Researcher: How does an antibody grip a surface where a glutamate, a lysine and small polar groups lie among tryptophans and other aromatic rings? That is the problem at this site on a DUF427 domain-containing protein.

The target sequence is: MGNKNSRPSAKSGGASMKSASWNGATLASSDKTEVVEGNQYFPPESLKREYLEASTTTSTCPWKGQAHYYNLKVDGKVNKDAAFYYPQPKDAAKQIKDHVAFWKGVTVK

The starting antibody Fv is: VH: QVQLQESGAGLVKPSETLSLTCGVAGGSISGYSWSWIRQPPGKGLEWIGEIFPGGSTNYNPSLKSRVTISVDTSKSQFSLKLSSVTAADTAVYYCARTYYSHMWPGGFDYWGQGTLVTVSS VL: DIQMTQSPSILSASVGDRVTITCRASQSLTNVVAWYQQKPGKAPTLVIYDSSTLQSGVPSRFSGTESGTEFTLTISSLQPDDFATYYCQQSGSYPFTFGQGTKLEIK

In silico complex, binder last:
């Protein structure tokens, strides 16, 4: 989320507890995130899946591979394609396989 | 804070190879993509190419046969070589971090100060 | 290659004005346009990415919009520090390309 990166690449594991929130709900919380290009990637076991809805949207990164998306649904509000992950990442991004990052107004702190 | 700084010869003879190095401080070189961009004096910006994590590259087709970008992670540096230069290659050369957002490359979020390279006999 | 055409090439304005710079792409783009500010003798600095997201540390008077092939950068109340050349840039297709620039100068 966002374009700032004050830490080393995802080579090291997450150093502190991170949480993602939107519309009053915590979407994920973990101390084992991977940081790639300034995005916090949450392990799949840390997700609150009751807030996630599968999306058919995909996109392709030239070095990470194909991204797949979730919509967020919280209290009847929908944030389309606001979560993304790489189920079959290219070699240089293997560490974020199935980890989920957030954008579109999701707060990660 | 990530800081980038270009270095290399400011004067290159026609037909020779332009060679620049970008030092990366205050952050990791690994896990990011890195670009070279140039600006002829008084003119706009042209993307030259980038190097991805893992070492693969992508070059502007207009320059592709003459461009080599490489990275040395142990020195926290990446470099540009542009072969067979002419006066048209005179420009300020910038190194930059290519920021990839979730969907697409988001742009260039950190830039070096730029270094003028003049191609002259 | 995707052409990015900026207008106007030169924009004269006064402190306090609302100004808009337009960039038109040769094909439709979504969420892949960035805007840069460049002062004489300096490197460009990122202002807007993903077409409408403000870079950290950039004043809130800057904003960006997109619609199909048209992208705008707006400064809601022009300040002295805002006089510079502005470039749009697309990253939706290789090679990445820039607009030719808009020089924003004091009227």
């Amino acid at each position: 989320m966002g374009n700032k990166n004050s830490r080393p690449s995802a080579k090291s594991g997450g150093a502190s507890m991170k949480s993602a929130s939107w519309n009053g709900a915590t979407l994920a919380s973990s101390d084992k995130t991977e940081v790639v290009e300034g995005n916090q990637y949450f392990p799949p076991e840390s997700l609150k899946r009751e807030y996630l809805e599968a999306s058919t949207t995909t996109s392709t990164c030239p070095w990470k591979g194909q991204a797949h998306y979730y919509n967020l649904k919280v209290d009847g509000k929908v944030n389309k394609d606001a979560a993304f992950y790489y189920p079959q990442p290219k070699d240089a991004a293997k560490q974020i396989k199935d980890h989920v990052a957030f954008w579109k107004g999701v707060t990660v702190k | 804070q990530v800081q980038l700084q270009e270095s290399g010869a400011g004067l290159v003879k026609p037909s020779e190879t332009l060679s620049l190095t970008c030092g990366v401080a205050g952050g990791s070189i690994s896990g990011y993509s890195w670009s070279w961009i140039r600006q002829p004096p008084g003119k706009g910006l042209e993307w030259i190419g980038e190097i991805f994590p893992g070492g693969s590259t992508n070059y502007n087709p207009s320059l592709k046969s003459r461009v080599t970008i490489s990275v040395d992670t142990s020195k926290s540096q990446f470099s540009l070589k542009l072969s067979s230069v002419t006066a048209a290659d005179t420009a300020v050369y910038y190194c930059a971090r290519t920021y990839y957002s979730h969907m697409w490359p988001g742009g260039f979020d950190y830039w070096g100060q730029g270094t003028l390279v003049t191609v002259s006999s | 290659d995707i052409q990015m055409t900026q207008s106007p090439s030169i924009l004269s304005a006064s402190v306090g004005d609302r100004v808009t710079i337009t960039c038109r792409a040769s094909q439709s783009l979504t969420n892949v346009v960035a805007w840069y500010q460049q002062k004489p003798g300096k490197a460009p600095t990122l202002v807007i990415y993903d077409s409408s997201t403000l870079q950290s540390g950039v004043p809130s008077r800057f904003s960006g919009t997109e619609s199909g092939t048209e992208f705008t950068l707006t400064i809601s109340s022009l300040q002295p520090d805002d006089f510079a050349t502005y470039y749009c840039q697309q990253s939706g297709s290789y090679p990445f390309t820039f607009g030719q620039g808009t020089k924003l100068e004091i009227k």

Modeller: All structures and effects here are computed, and none is confirmed by experiment. Numbering runs sequentially along each chain. Initially, heavy-chain Y32 and Y100 rest against target E37, while heavy-chain F52 and P53 cover target W63. Heavy-chain F52 and light-chain Y94 meet target P62, and heavy-chain H102 lies against target Y69, F84 and W103. Each step is compared with the template, the best design so far.

Researcher: What does heavy-chain S28D + heavy-chain S33D + light-chain N31I do?

Modeller: Predicted affinity falls sharply. In CDR-H1, S28 originally grazes target P8, and S33 target E37 and W63; N31 in CDR-L1 brushes target W103. The variant has no reliable pose. An aspartate near target E37 might be repelled, but the three swaps cannot be separated.

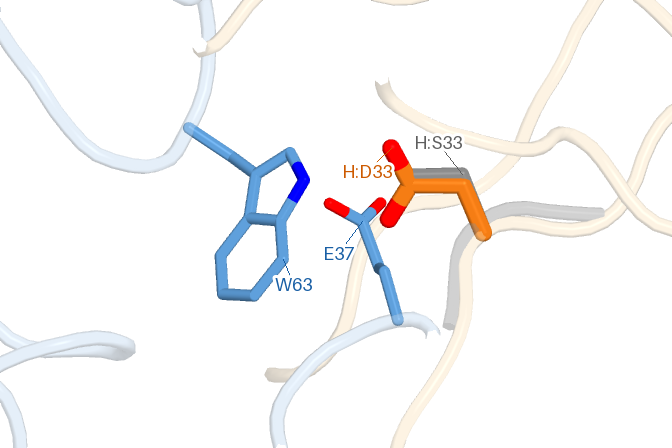
Heavy-chain S33D is overlaid on the template pose, with the old side chain gray, the new one orange and target E37 and W63 blue. Here and below, any dashes link polar atoms that lie close in one sampled model; the description keeps to bonds found in a majority of the models.

Researcher: And heavy-chain S33M + M103L?

Modeller: The predicted effect is strongly negative. S33 has only its glancing contacts, and M103 in CDR-H3 just reaches target S59, T60 and Y69. Neither replacement can be placed with confidence, so contacts do not explain the loss.

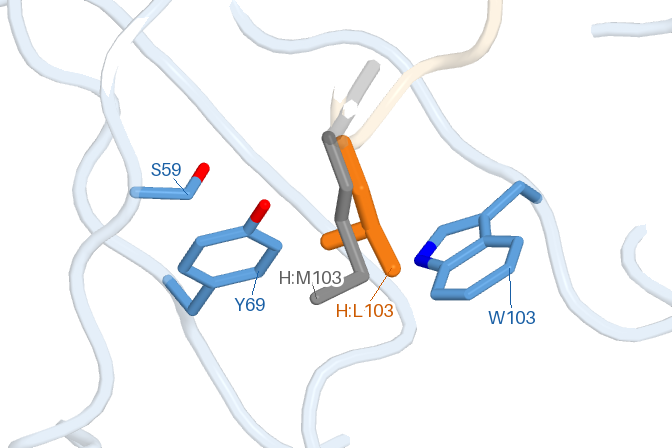
Heavy-chain M103L is overlaid on the template pose near target S59, Y69 and W103.

Researcher: What about heavy-chain M103D?

Modeller: Predicted affinity rises, and this becomes the template. Where methionine skims the surface, aspartate hydrogen-bonds to target S59 and Y86 and nestles against C61, A67 and Y86. Its carboxylate probably suits those two hydroxyls. The pose shifts too: heavy-chain W104 gains a hydrogen bond to the target T60 backbone, while heavy-chain H102 leaves target Y69.

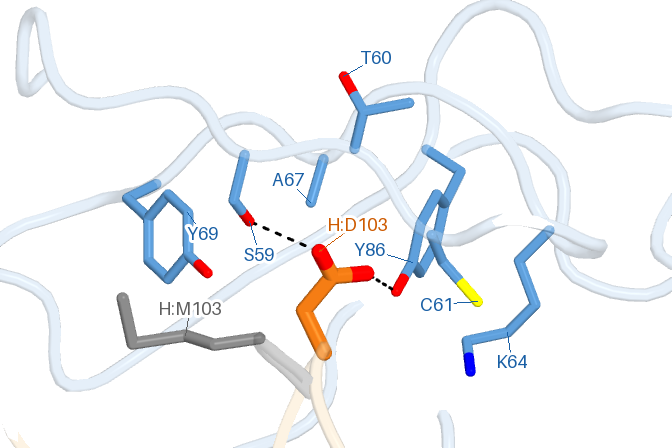
Heavy-chain M103D is shown with target S59, C61, A67 and Y86.

Researcher: How does heavy-chain H102I fare?

Modeller: It brings a large fall in predicted affinity. This CDR-H3 histidine lies against target F84 and W103, whereas isoleucine yields no dependable pose. A flat, polar ring may fit that aromatic patch better than a branched aliphatic group.

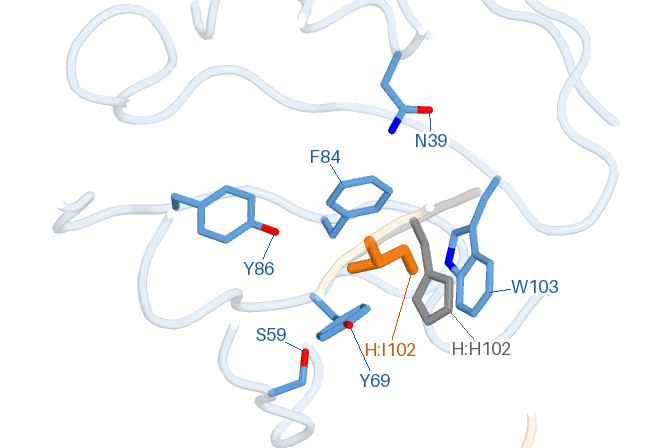
Heavy-chain H102I appears with target Y69, F84 and W103.

Researcher: What comes of heavy-chain G31M + G54D + Y100R?

Modeller: The predicted effect is positive, and all three enter the template. M31 in CDR-H1 keeps glycine's backbone hydrogen bond with target E37 and adds contact with target V36. D54 in CDR-H2 firms up a faint contact with target A92. R100 in CDR-H3 retains tyrosine's packing against target E37 and its backbone hydrogen bond to target N39, adding a salt bridge with E37 despite the nearby positive charge of target K64.

Elsewhere, heavy-chain H102 regains target Y69, and heavy-chain D103 adds packing against target S59 and a hydrogen bond to the T60 backbone. Charge pairing plausibly helps, but no single swap can take the credit.

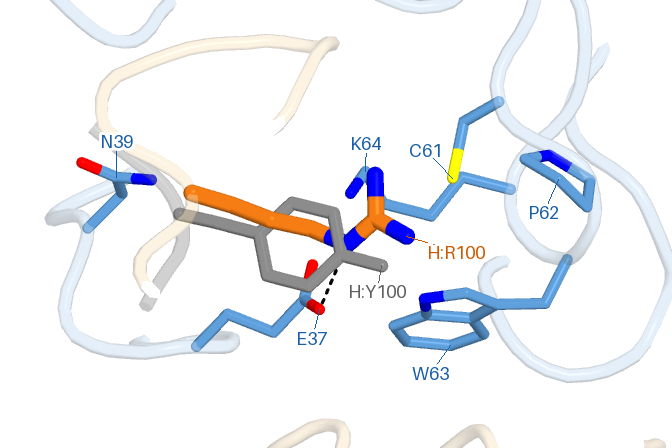
Heavy-chain Y100R is drawn with target E37, N39 and K64.

Researcher: And light-chain Y94S?

Modeller: Predicted affinity is essentially unchanged, so the template stays. The CDR-L3 tyrosine leans on target P62, while serine makes no lasting contact. That interaction apparently contributes little.

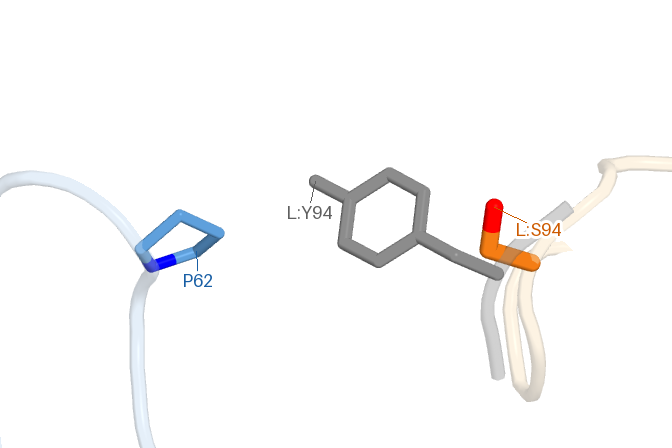
Light-chain Y94S is shown beside target P62.

Researcher: What does heavy-chain D103I do?

Modeller: Predicted affinity falls steeply. Isoleucine still touches target C61 and A67, but loses aspartate's hydrogen bonds to target S59, Y86 and the T60 and C61 backbone. Light-chain D50 and Y94 also lose target W103 and P62, respectively. Lost bonds, awkward shape or both could be responsible.

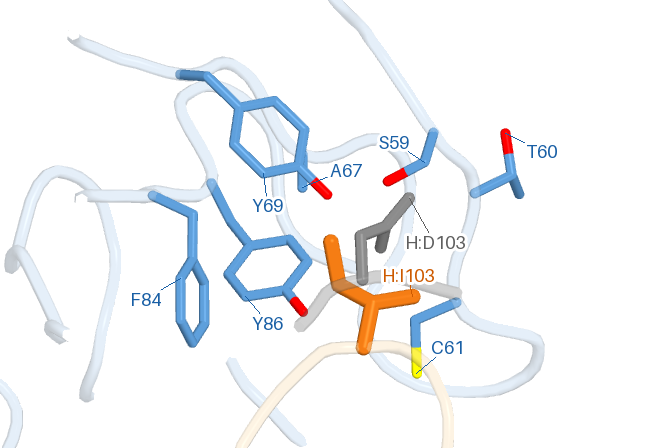
Heavy-chain D103I appears among target S59, C61, A67 and Y86.

Researcher: How about heavy-chain F52K?

Modeller: Its predicted effect is negative. The CDR-H2 phenylalanine spans target P62 and W63, but lysine keeps only W63. The pose shifts, and although heavy-chain P53 and D54 gain contacts, heavy-chain H102 and D103 lose some. A ring probably covers the proline and tryptophan better than a flexible, charged chain.

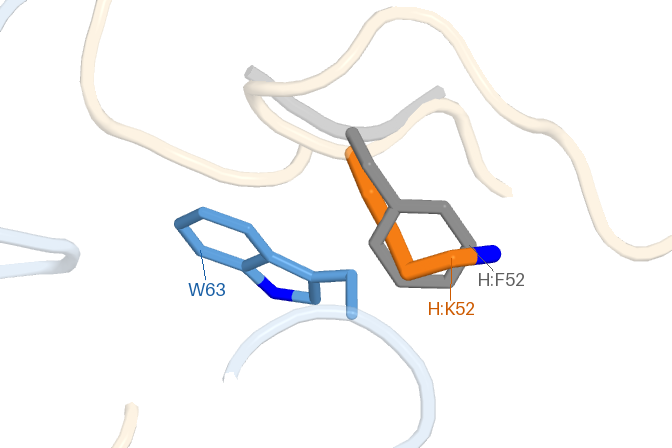
Heavy-chain F52K is shown at target W63, with the old binder overlaid on the new pose.

Researcher: What happens with heavy-chain P53Y + D103V?

Modeller: There is a large negative predicted effect. In the template, P53 in CDR-H2 rests on target W63, and D103 holds its hydrogen-bond network. The variant has no trustworthy pose, and this step alone cannot assign the blame.

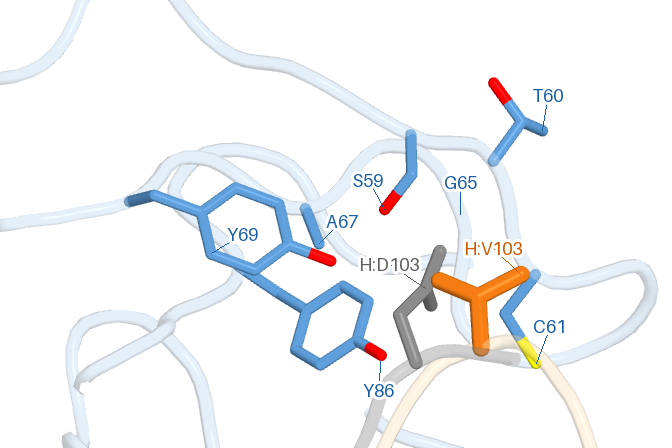
Heavy-chain D103V is drawn with target S59, C61, A67 and Y86.

Researcher: And heavy-chain D103V by itself?

Modeller: Predicted affinity holds about level, and the template keeps aspartate. Valine gives up the hydrogen bonds but fits against target S59, T60, C61, A67 and F84. Compact packing can apparently replace the polar network, suggesting that isoleucine's trouble lies in its extra bulk. This also implicates heavy-chain P53Y in the previous step, at least alongside valine.

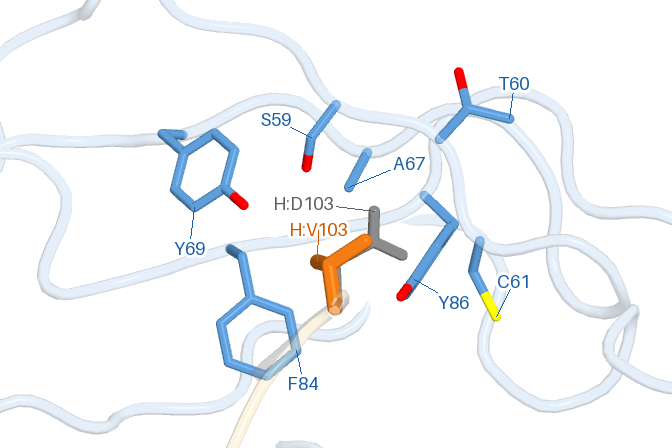
Heavy-chain D103V appears with target S59, T60, C61, A67 and F84.

Researcher: What about heavy-chain M31G + P53V + D103P?

Modeller: Predicted affinity falls a long way. The swaps replace the side chains that meet target V36, W63 and the pocket around S59, and no credible pose emerges. Removing one proline and introducing another could reshape two loops, but the cause is unresolved.

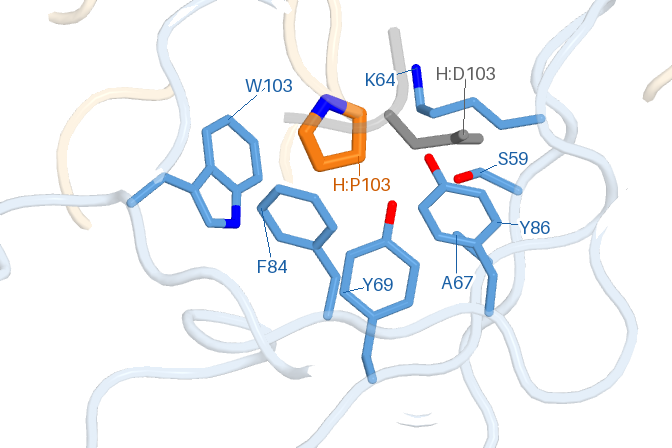
Heavy-chain D103P is shown with target S59, A67, Y69 and Y86.

Researcher: How does heavy-chain Y32F + heavy-chain P53L + light-chain D50L fare?

Modeller: The predicted effect is heavily negative. Beforehand, Y32 in CDR-H1 contacts target E37 and G38, P53 meets target W63, and D50 in CDR-L2 meets target W103. The new pose is too uncertain to read. Every variant replacing heavy-chain P53 so far fares badly, though always with other swaps present.

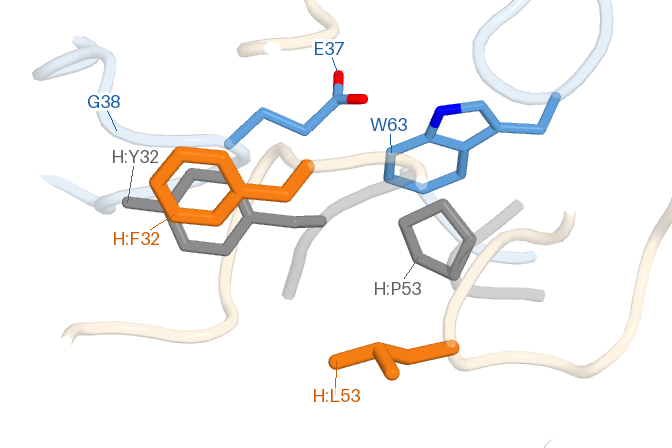
Heavy-chain Y32F + P53L is overlaid on the template pose near target E37, G38 and W63.

Researcher: What comes of heavy-chain F52H + T98V?

Modeller: Predicted affinity rises, and both swaps join the template. Histidine keeps phenylalanine's contacts with target P62 and W63, consistent with a preference for a ring. Position 98 in CDR-H3 has no persistent target contact before or after. Heavy-chain D54 gains target W63, while heavy-chain S33 loses a hydrogen bond to target E37. These changes do not clearly explain the gain or show which swap supplies it.

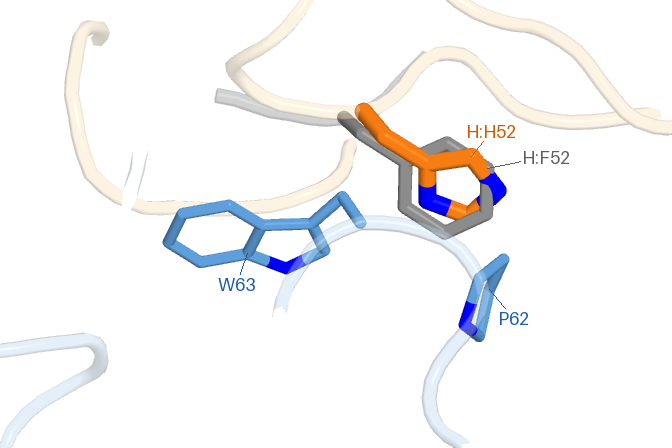
Heavy-chain F52H is drawn beside target P62 and W63.

Researcher: And heavy-chain N58D + R100I?

Modeller: The fall in predicted affinity is large. Position 58 in CDR-H2 only grazes target P62 either way. I100 still touches target E37, but loses the salt bridge and the backbone hydrogen bond to target N39. Heavy-chain D103 also loses its bonds to the target backbone, although heavy-chain W104 gains packing. Losing arginine seems the likelier cause, but it is not isolated.

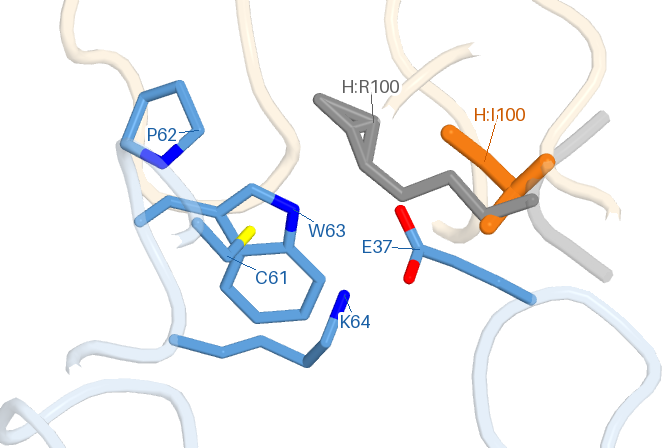
Heavy-chain R100I appears with target E37, W63 and K64.

Researcher: What does heavy-chain D54R + heavy-chain H102F + light-chain D50G do?

Modeller: Its predicted effect is strongly negative. In a shifted pose, R54 trades target W63 for a hydrogen bond to target Q95. Heavy-chain F102 keeps target W103 and bonds through its backbone to target N39, but lacks histidine's contacts with target Y69 and F84. Light-chain G50 loses target W103. Thinner coverage of the aromatic residues may contribute, as may contacts lost by heavy-chain Y32, H52 and R100.

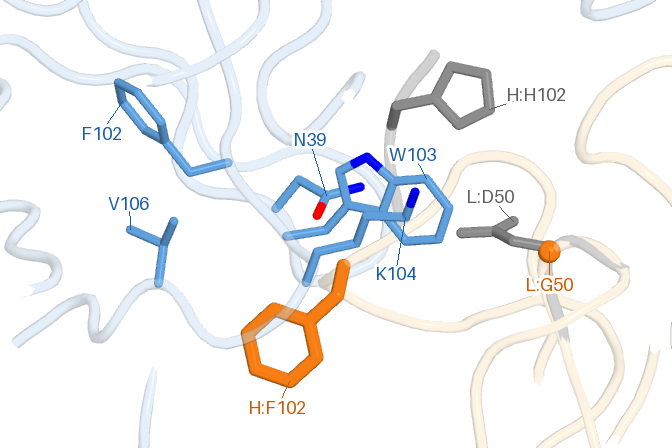
Heavy-chain H102F + light-chain D50G is shown near target N39, F102 and W103, with the old binder overlaid on the new pose.

Researcher: How about heavy-chain S33Y + R100H + D103E?

Modeller: Predicted affinity falls markedly. The template has small S33 beside target E37 and W63, the R100 salt bridge and the D103 network; the variant cannot be placed reliably. Tyrosine may crowd the site, histidine is mostly uncharged, and glutamate may overreach, but these possibilities cannot be separated.

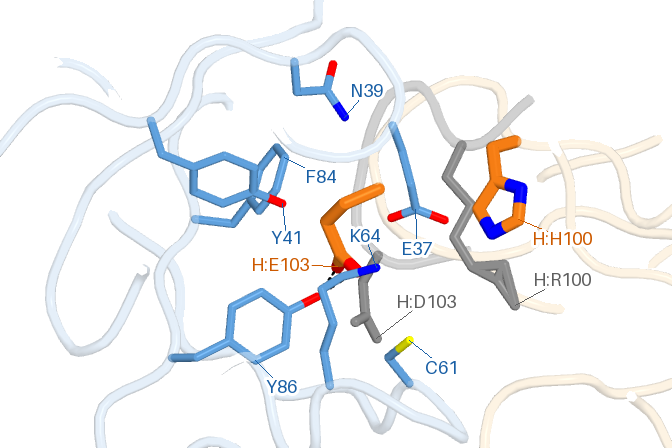
Heavy-chain R100H + D103E is drawn with target E37, N39, C61 and Y86.

Researcher: What happens with heavy-chain D54F + light-chain Y94N?

Modeller: The predicted effect is negative and large. F54 leaves target W63 for target P8, S9, V36 and Q95, while N94 loses tyrosine's faint contact with target P62. Heavy-chain S33 gains a hydrogen bond to target E37, but heavy-chain Y32 loses one to the target G38 backbone. The earlier tolerance of light-chain Y94S casts suspicion on D54F, despite its added contacts.

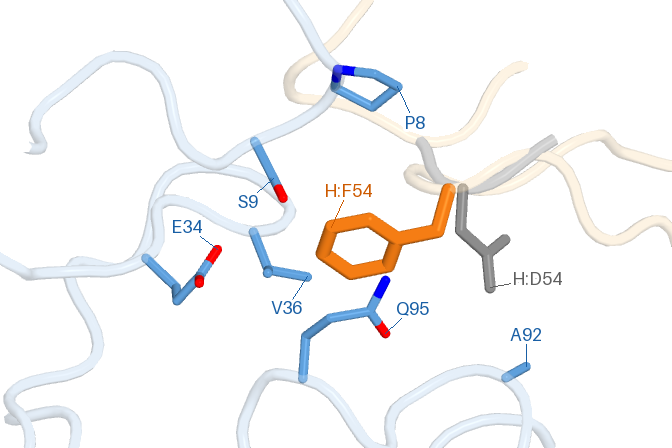
Heavy-chain D54F appears with target P8, S9, V36 and Q95, with the old binder overlaid on the new pose.

Researcher: Which design is best overall?

Modeller: The template carrying heavy-chain G31M + F52H + G54D + T98V + Y100R + M103D, with the light chain unchanged. Its predicted affinity is far above that of the start, and its interface is modelled with confidence.

Its sequence is: VH: QVQLQESGAGLVKPSETLSLTCGVAGGSISMYSWSWIRQPPGKGLEWIGEIHPDGSTNYNPSLKSRVTISVDTSKSQFSLKLSSVTAADTAVYYCARVYRSHDWPGGFDYWGQGTLVTVSS VL: DIQMTQSPSILSASVGDRVTITCRASQSLTNVVAWYQQKPGKAPTLVIYDSSTLQSGVPSRFSGTESGTEFTLTISSLQPDDFATYYCQQSGSYPFTFGQGTKLEIK

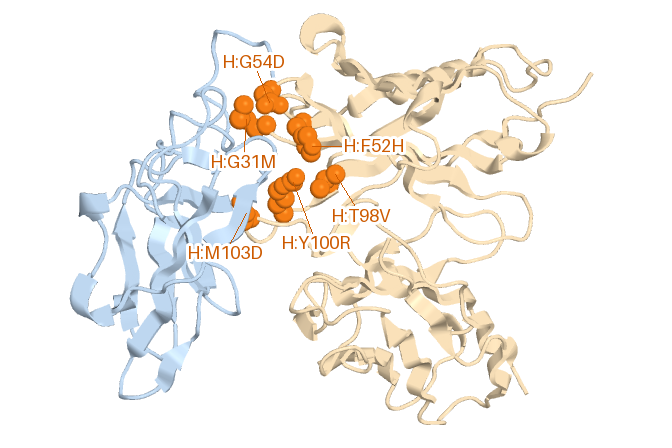
The whole final complex shows the target in pale blue, the binder in pale orange and the side chains that differ from the start as orange spheres.

Researcher: So what does this target want from a binder?

Modeller: The predictions favor an interface carried by the heavy-chain loops. Heavy-chain 103 needs a compact side chain: aspartate bonding to target S59, Y86 and nearby backbone, or valine, which does about as well. Heavy-chain 102 favors histidine against target Y69, F84 and W103, and heavy-chain 52 a ring across target P62 and W63, with proline beside it at 53. Heavy-chain R100 pairs with target E37, though its support comes from combined swaps, as does that for heavy-chain M31 and D54. Heavy-chain Y32 holds target E37 and G38, while light-chain N31 and D50 flank target W103.

The predictions argue against isoleucine at heavy-chain 102 or 103, lysine at heavy-chain 52 and, less certainly, replacing heavy-chain P53 or enlarging heavy-chain S33. Overall, they favor close fit and matched polar groups over added hydrophobic bulk.